# Problems in binder design: a minibinder for a Treponema protein

The target is the dinitrogenase iron-molybdenum cofactor biosynthesis domain-containing protein from Treponema sp.

Target sequence: MADKLVGFASLDGLAVDEHFGHAQYWQIYNFAGDAEFVETRKMPPVCGGSCSENFEPAYQLLKDCKALFVAKIGQSAAAYMLGKGLKVFEAAGSIDRLALAIKEQGLV

Starting binder sequence: GEEEFERFKKLSGDEQWDALRERLRRENPELEILAAHIVYEILFGASGEEIRAYFRDPEAFRERARELR

A model of the two together, with the target as the first chain:
């Protein structure tokens, strides 16, 4: 069974609440079966107030994911990540509720 | 209309991105989770004439957004 990893930008591990450029914690879930928490990955924020537009470290951290969920993403970051083949969805709220939506809509 | 399209054309790329995401949220709120994908396809995949049509016919925009789901 191949992994179907999804990264959620979430500080508290309960809700997606971070813009892509400010995300420091990514909660990784596997959707190959029921949604199962895998691990938390940490990175420095891409944009800590002055954006360098260097998105490659975020891609390298997350490239094994099929999709990312963030509260908001700008054009440059979205173009970079989508251009690399990762799906990026904008949604805020409970990871549990989003996991249901992912399964219901076949997003991954 | 034409005036709205002309104003849109003068926006920077980031401003166009934000404007279309805001429009999608307003006109197709059920598609908000897909906003980055849909707006990406419109900005990078549609011709200027196609985008102009979305300002002349609001239903064309809503239909295109649903197509891109």
């Amino acid at each position: 069974m191949a992994d179907k990893l999804v990264g959620f930008a979430s500080l508290d591990g309960l809700a997606v609440d971070e813009h892509f450029g400010h995300a420091q914690y990514w909660q990784i879930y596997n959707f190959a079966g029921d949604a199962e928490f895998v691990e938390t990955r940490k990175m420095p924020p891409v944009c800590g107030g002055s954006c360098s537009e260097n998105f490659e470290p975020a891609y390298q951290l997350l490239k094994d994911c099929k999709a990312l969920f963030v509260a908001k993403i700008g054009q440059s970051a979205a173009a970079y990540m989508l251009g690399k083949g990762l799906k990026v969805f904008e949604a805020a709220g409970s990871i549990d509720r989003l996991a249901l939506a992912i399964k219901e809509q076949g997003l991954v | 209309g034409e005036e709205e399209f002309e104003r849109f054309k003068k926006l920077s790329g980031d401003e166009q991105w934000d404007a279309l995401r805001e429009r999608l949220r307003r006109e197709n709120p059920e598609l908000e989770i897909l906003a980055a994908h849909i707006v990406y396809e419109i900005l990078f995949g549609a011709s200027g004439e196609e985008i102009r049509a979305y300002f002349r016919d609001p239903e064309a925009f809503r239909e295109r957004a649903r197509e891109l789901r």

No experiment has tested any of the structures or effects described here; all of them are computed, model-based predictions.

1. Problem: The starting design is the first baseline. Tyr40 lies in the binder's third helix, and Y40R replaces its aromatic ring with a long, positively charged side chain. How does the variant compare with the baseline?

Solution: Y40R is less likely to bind, by the model, so the baseline stays as it is. In the baseline, the binder's Tyr40 rests against the target's Ala79 and Leu82, both nonpolar. The model settles on no dependable placement for the variant, so Arg40's own contacts cannot be read. A likely reason is that a charged group is a poor replacement for an aromatic ring beside two nonpolar side chains.

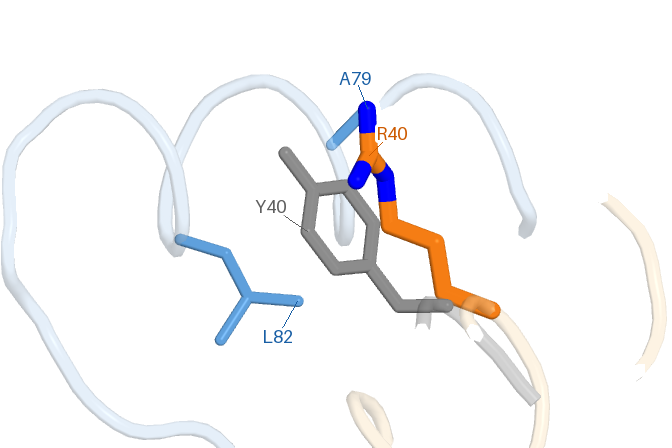
Close-up of Y40R, with the old side chain in gray, the new one in orange and the target's Ala79 and Leu82 in blue. Only one of the repeated predictions is pictured each time, with dashes for its possible hydrogen bonds; only those that persist from model to model count as bonds in the text.

2. Problem: Y40E puts a negative charge at the same helix position. Does reversing the sign of the charge change the answer?

Solution: It does not: Y40E is also predicted to weaken binding, and Tyr40 is kept. What is at stake is again the contact with the target's Ala79 and Leu82, and again the predicted placement is too uncertain to show what the new side chain touches. Since both charges do worse than tyrosine, the trouble is probably charge itself, not its sign.

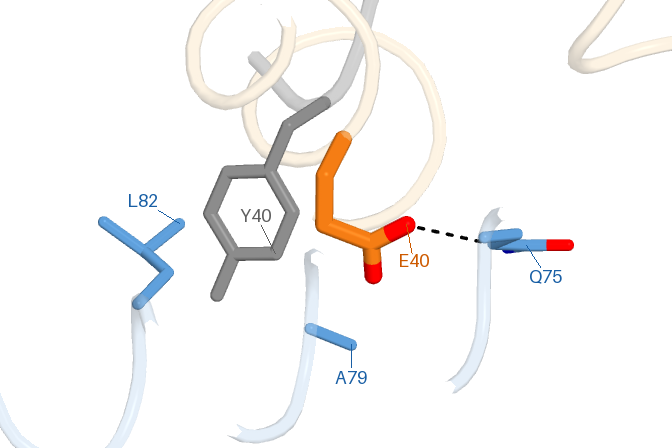
Close-up of Y40E, with the target's Gln75, Ala79 and Leu82.

3. Problem: Arg21 sits in the binder's second helix. R21Q keeps a polar side chain but removes the positive charge. Does the charge matter?

Solution: The model expects R21Q to bind less well than the baseline, so Arg21 stays. Arg21 forms a salt bridge with the target's Glu90 and also lies along the target's Lys72, a neighbor of like charge. Glutamine is neutral and cannot form that salt bridge, which may well outweigh any relief from the repulsion near Lys72. No reliable pose is available to show where Gln21 goes.

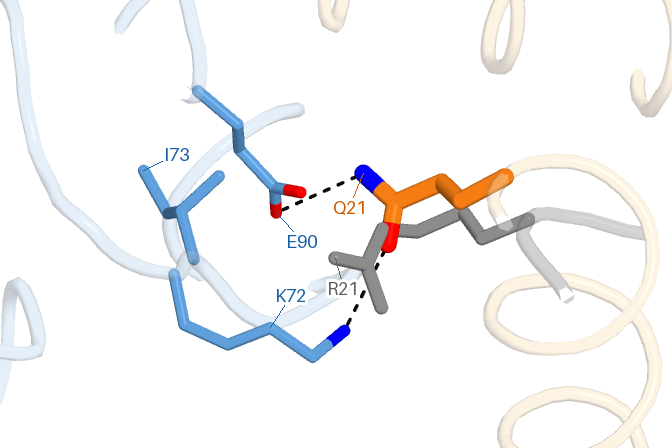
Close-up of R21Q, with the target's Lys72, Ile73 and Glu90.

4. Problem: Glu32 is in the loop that leads into the binder's third helix. E32H trades its negative charge for an imidazole ring. What follows?

Solution: E32H is about as likely to bind as the baseline, by the model, and is not carried forward. Glu32 only grazes the target's Glu90, and His32 has no lasting contact with the target. Nearby contacts are reshuffled. The backbone hydrogen bond to Glu90 passes from Ile33 to Leu34, contact with Phe89 passes from Leu34 to Ala35, Ile33 gains Leu98, and Ala36 leaves Glu90. These gains and losses may roughly cancel.

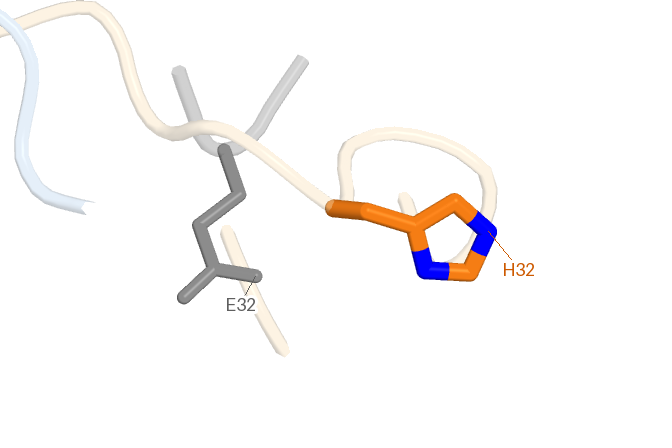
Close-up of E32H, with the earlier binder laid onto the new pose; no target residue is close enough to be drawn.

5. Problem: R21Q/I33Q joins the earlier glutamine swap in helix 2 to a second one in the loop, where Ile33 gives up a nonpolar side chain for a polar one. How does the pair fare?

Solution: The pair is predicted to weaken binding, and neither swap is kept. In the baseline, Arg21 has its salt bridge with the target's Glu90, while Ile33 packs against the target's Phe69 and Ala91 and makes a backbone hydrogen bond with Glu90. The model offers no trustworthy pose for the variant. R21Q alone already does worse, so this result cannot show how much I33Q adds, although a polar side chain seems poorly suited to nonpolar neighbors.

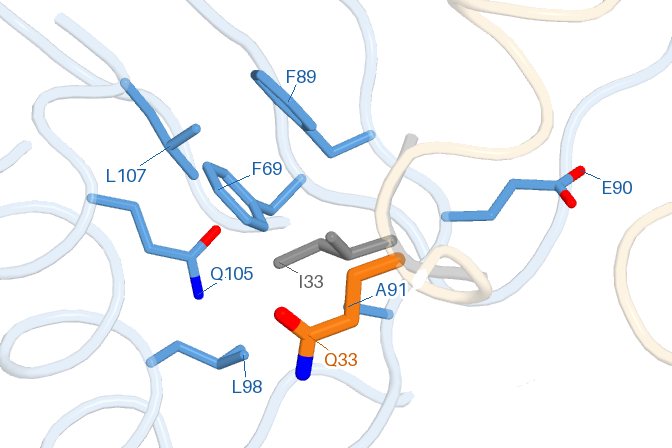
Close-up of I33Q from the paired variant, with the target's Phe69, Phe89, Glu90, Ala91, Leu98, Gln105 and Leu107.

6. Problem: R21L/I33L changes the same two positions, this time to leucine. Position 21 loses its charge, while position 33 stays nonpolar and changes only in shape. Is this a better pairing?

Solution: R21L/I33L is less likely to bind than the baseline, by the model, and both original residues remain. The loss of the charge that pairs with the target's Glu90 is a plausible cause, in line with R21Q. Still, the swaps come together, so the part played by Leu33 stays open, and the uncertain pose gives no contacts to settle it.

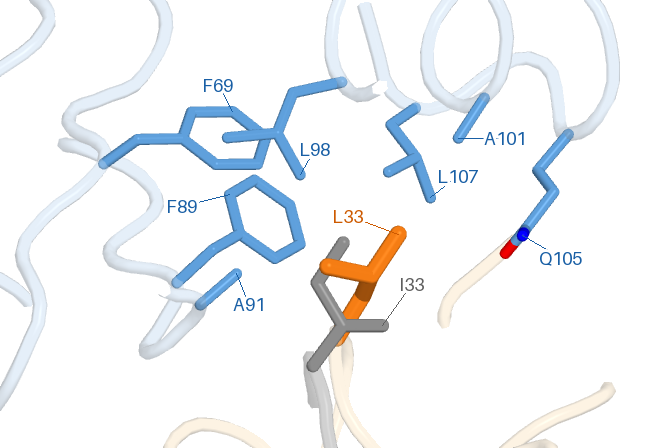
Close-up of I33L from the paired variant, with the target's Phe69, Phe89, Ala91, Leu98, Ala101, Gln105 and Leu107.

7. Problem: Phe44 is near the end of the binder's third helix. F44I keeps the position nonpolar but removes the aromatic ring. Is a nonpolar side chain enough?

Solution: By the model's estimate it is not: F44I is predicted to weaken binding, and Phe44 stays. Its ring lies against the target's Gln75. Isoleucine is smaller and has no flat aromatic face, so it may cover that side chain less well. The variant's placement is too unsure to confirm this.

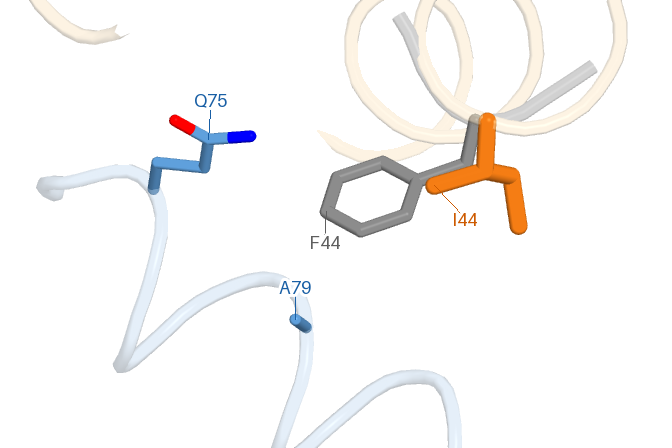
Close-up of F44I, with the target's Gln75 and Ala79.

8. Problem: E32D returns to the loop before helix 3 and keeps the negative charge on a shorter side chain. What does the shortening do?

Solution: E32D leaves predicted binding essentially unchanged, so Glu32 stays in the baseline. The contacts do change: Glu32 makes only a slight contact with the target's Glu90, whereas Asp32 forms a salt bridge with the target's Arg97. This new pairing of opposite charges brings no visible gain, perhaps because it is worth little at this spot.

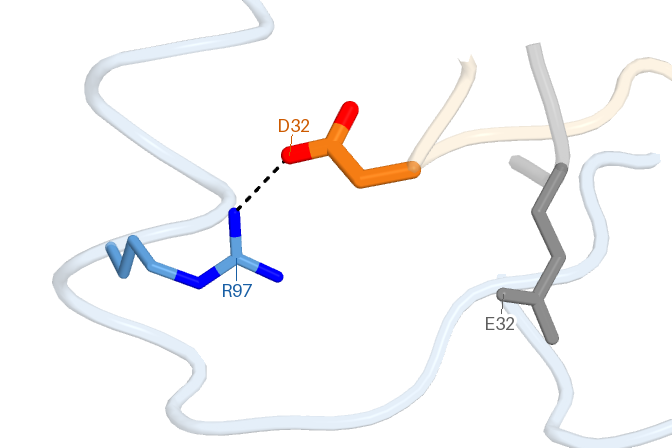
Close-up of E32D, with the earlier binder laid onto the new pose and the target's Arg97 drawn.

9. Problem: His37 is in the binder's third helix. H37N replaces its ring with a smaller, uncharged polar side chain. How does the variant compare?

Solution: H37N is far more likely to bind, by the model, and becomes the new baseline. Yet the position itself loses contacts. His37 touches the target's Leu82, Lys87 and Phe89 and hydrogen-bonds to the backbone of Val88, while Asn37 keeps only Leu82. Ile33 and Leu34 also give up contacts with the target's Glu90, Ala91 and Phe89. Elsewhere, Arg21 gains a hydrogen bond to the backbone of Ile73, Arg25 gains one to the backbone of Glu90, and Glu32 pairs with Arg97. These polar gains may help, but the contacts do not fully account for so large a change.

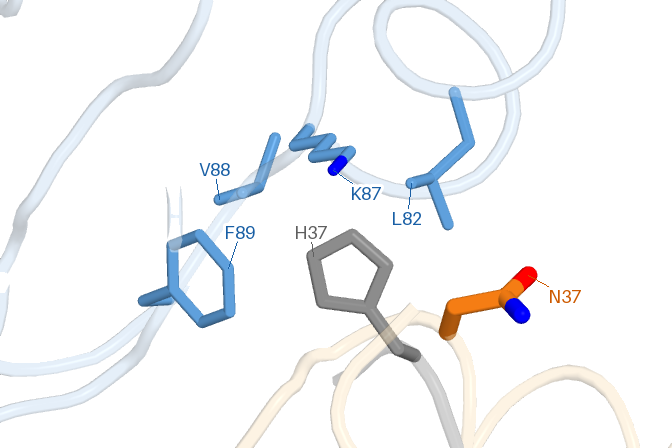
Close-up of H37N, with the target's Leu82, Lys87, Val88 and Phe89.

10. Problem: The baseline now carries Asn37. Leu43 is in the same helix, and L43A cuts its side chain down to a single methyl group. Does the lost bulk matter?

Solution: L43A is predicted to weaken binding greatly, so Leu43 is retained. Its contact with the target is slight, a brush against Gln75, and the model finds no firm placement for the variant. So small a contact does not explain so large a drop.

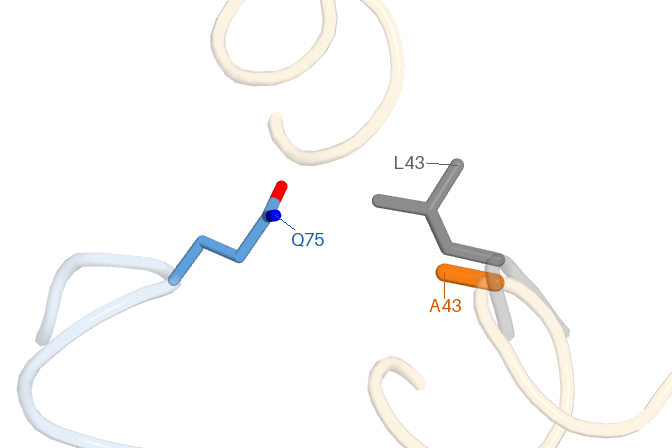
Close-up of L43A, with the target's Gln75.

11. Problem: Arg69 is the binder's last residue. R69M replaces its charge with a flexible nonpolar side chain. What is the effect?

Solution: R69M is far less likely to bind than the baseline, by the model, and is set aside. Arg69 has no steady contact with the target, and Met69 gains only a light touch on Gln105. Nothing in these contacts explains the size of the loss.

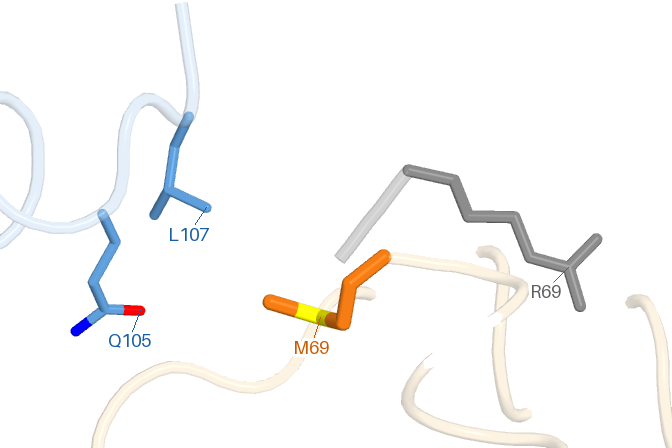
Close-up of R69M, with the target's Gln105 and Leu107.

12. Problem: Leu68 is next to the binder's end. L68R puts a positive charge where there is a nonpolar side chain. Can the position take it?

Solution: The model expects much weaker binding from L68R, and Leu68 remains. In the baseline it packs against the target's Leu107, one nonpolar side chain on another. A charged arginine probably suits that neighbor badly, though the variant's uncertain pose leaves its actual contacts unknown.

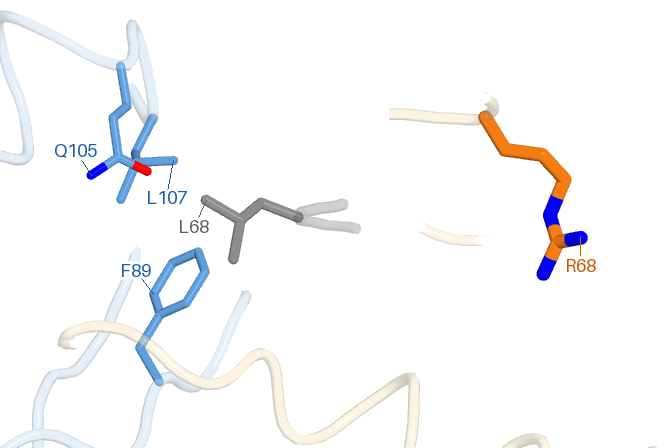
Close-up of L68R, with the variant laid onto the earlier design's pose and the target's Phe89, Gln105 and Leu107 drawn.

13. Problem: Trp17 is in the binder's second helix. W17Y exchanges one aromatic side chain for a smaller one that can still form hydrogen bonds. Is it a fair substitute?

Solution: W17Y is far less likely to bind, by the model, so Trp17 stays. The tryptophan packs against the target's Gly74, Gln75 and Ala78, and its side chain hydrogen-bonds to the backbone of Ile73. Tyrosine keeps the general character but has less surface, which may leave part of this patch uncovered. No confident structure exists to show which contacts survive.

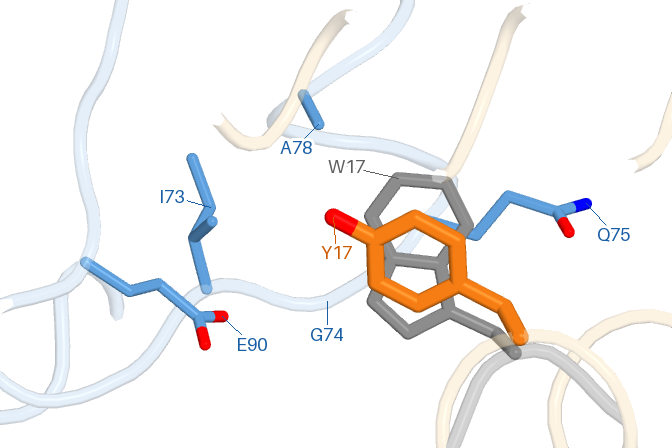
Close-up of W17Y, with the target's Ile73, Gly74, Gln75, Ala78 and Glu90.

14. Problem: N37Q/A46L lengthens the polar side chain at position 37 and, in the loop after helix 3, replaces a small nonpolar residue with a larger one. What does the pair do?

Solution: The pair is predicted to strengthen binding, and both swaps join the baseline. Gln37 touches the target's Leu82, just as Asn37 does, and position 46 has no steady contact with the target before or after. The listed contacts therefore do not explain the gain, and with the swaps made together, neither can be given the credit.

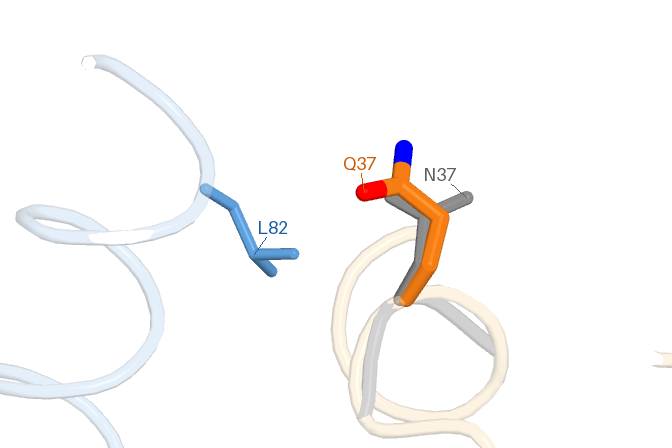
Close-up of N37Q from the paired variant, with the target's Leu82.

15. Problem: The baseline now has Gln37 and Leu46. R69P returns to the last residue, replacing the charged arginine with a compact, rigid proline. How does it do?

Solution: R69P is more likely to bind than the baseline, by the model, and is carried forward. Arg69 has no steady contact with the target, while Pro69 packs against Phe89. That new nonpolar contact may contribute. Being nonpolar is not sufficient in itself, since R69M fares much worse on an earlier baseline.

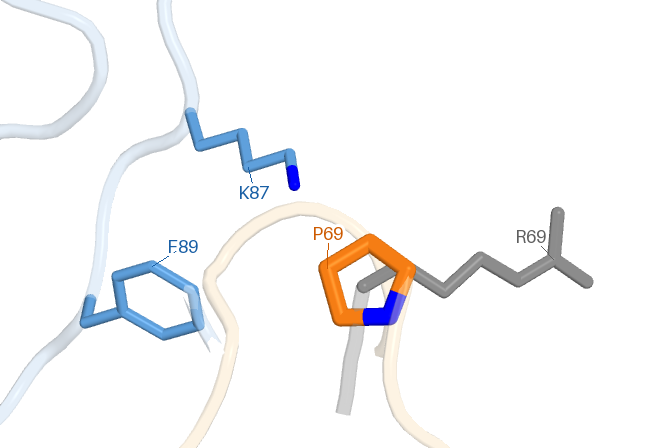
Close-up of R69P, with the target's Lys87 and Phe89.

16. Problem: Y40R is tried again, now on a baseline with Gln37, Leu46 and Pro69. Does the new setting make arginine acceptable in helix 3?

Solution: Y40R is predicted to weaken binding greatly, and Tyr40 stays. This time the contacts can be read. Arg40 still touches the target's Ala79 but loses Leu82. Farther off, Asp14 loses its hydrogen bond to Gln75, and Leu68 loses its packing on Leu107. As before, a charged side chain seems a poor match for the nonpolar surface that Tyr40 covers.

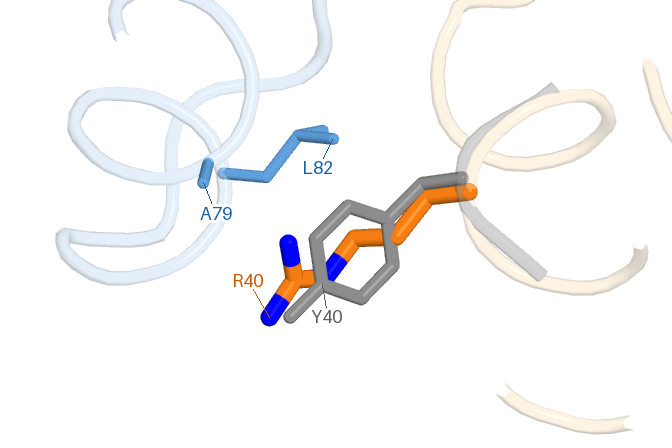
Close-up of Y40R on the later baseline, with the target's Ala79 and Leu82.

The best design overall is the last baseline, which differs from the starting design by H37Q/A46L/R69P. By the model, it is far more likely to bind than the start.

Final binder sequence: GEEEFERFKKLSGDEQWDALRERLRRENPELEILAAQIVYEILFGLSGEEIRAYFRDPEAFRERARELP

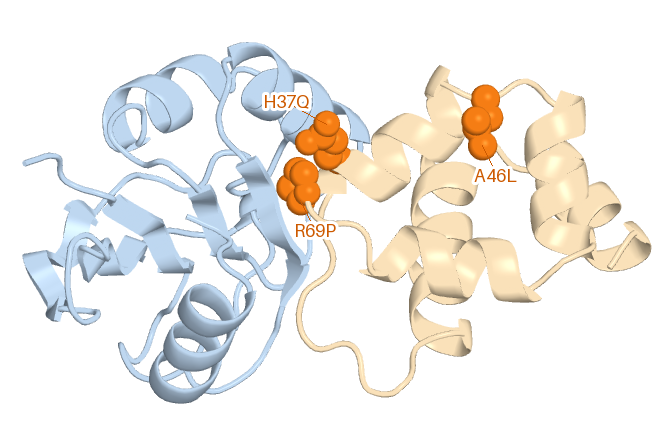
The whole final complex, with the target in pale blue, the binder in pale orange, and the side chains that differ from the start shown as orange spheres.

What does this target want from a binder? The predictions favor large aromatic side chains on helices 2 and 3: Trp17 over the target's Gly74, Gln75 and Ala78, Tyr40 against Ala79 and Leu82, and Phe44 on Gln75. Smaller or non-aromatic stand-ins do worse at 17 and 44, and either charge does worse at 40.

Position 21 calls for a positive charge to pair with the target's Glu90, even with Lys72 close by. Leu68 should stay nonpolar where it meets Leu107. Ile33 sits among nonpolar target residues and looks well placed, but it is only ever changed together with Arg21, so its own importance is unproven.

Other lessons are less settled. At position 37, asparagine is strongly favored over histidine despite touching less of the target, so more contacts do not always mean a better prediction. Glutamine there also does well, but only in company with A46L. Position 32 is tolerant, and a salt bridge with Arg97 does not by itself improve the outlook. Leu43 should keep its bulk and the chain end favors proline over arginine, although methionine does badly there and the contacts explain these effects only in part.

Above all, the predictions advise against placing charge on the nonpolar patches around Leu82 and Leu107, trimming the aromatic residues, or giving up the positive charge that faces Glu90.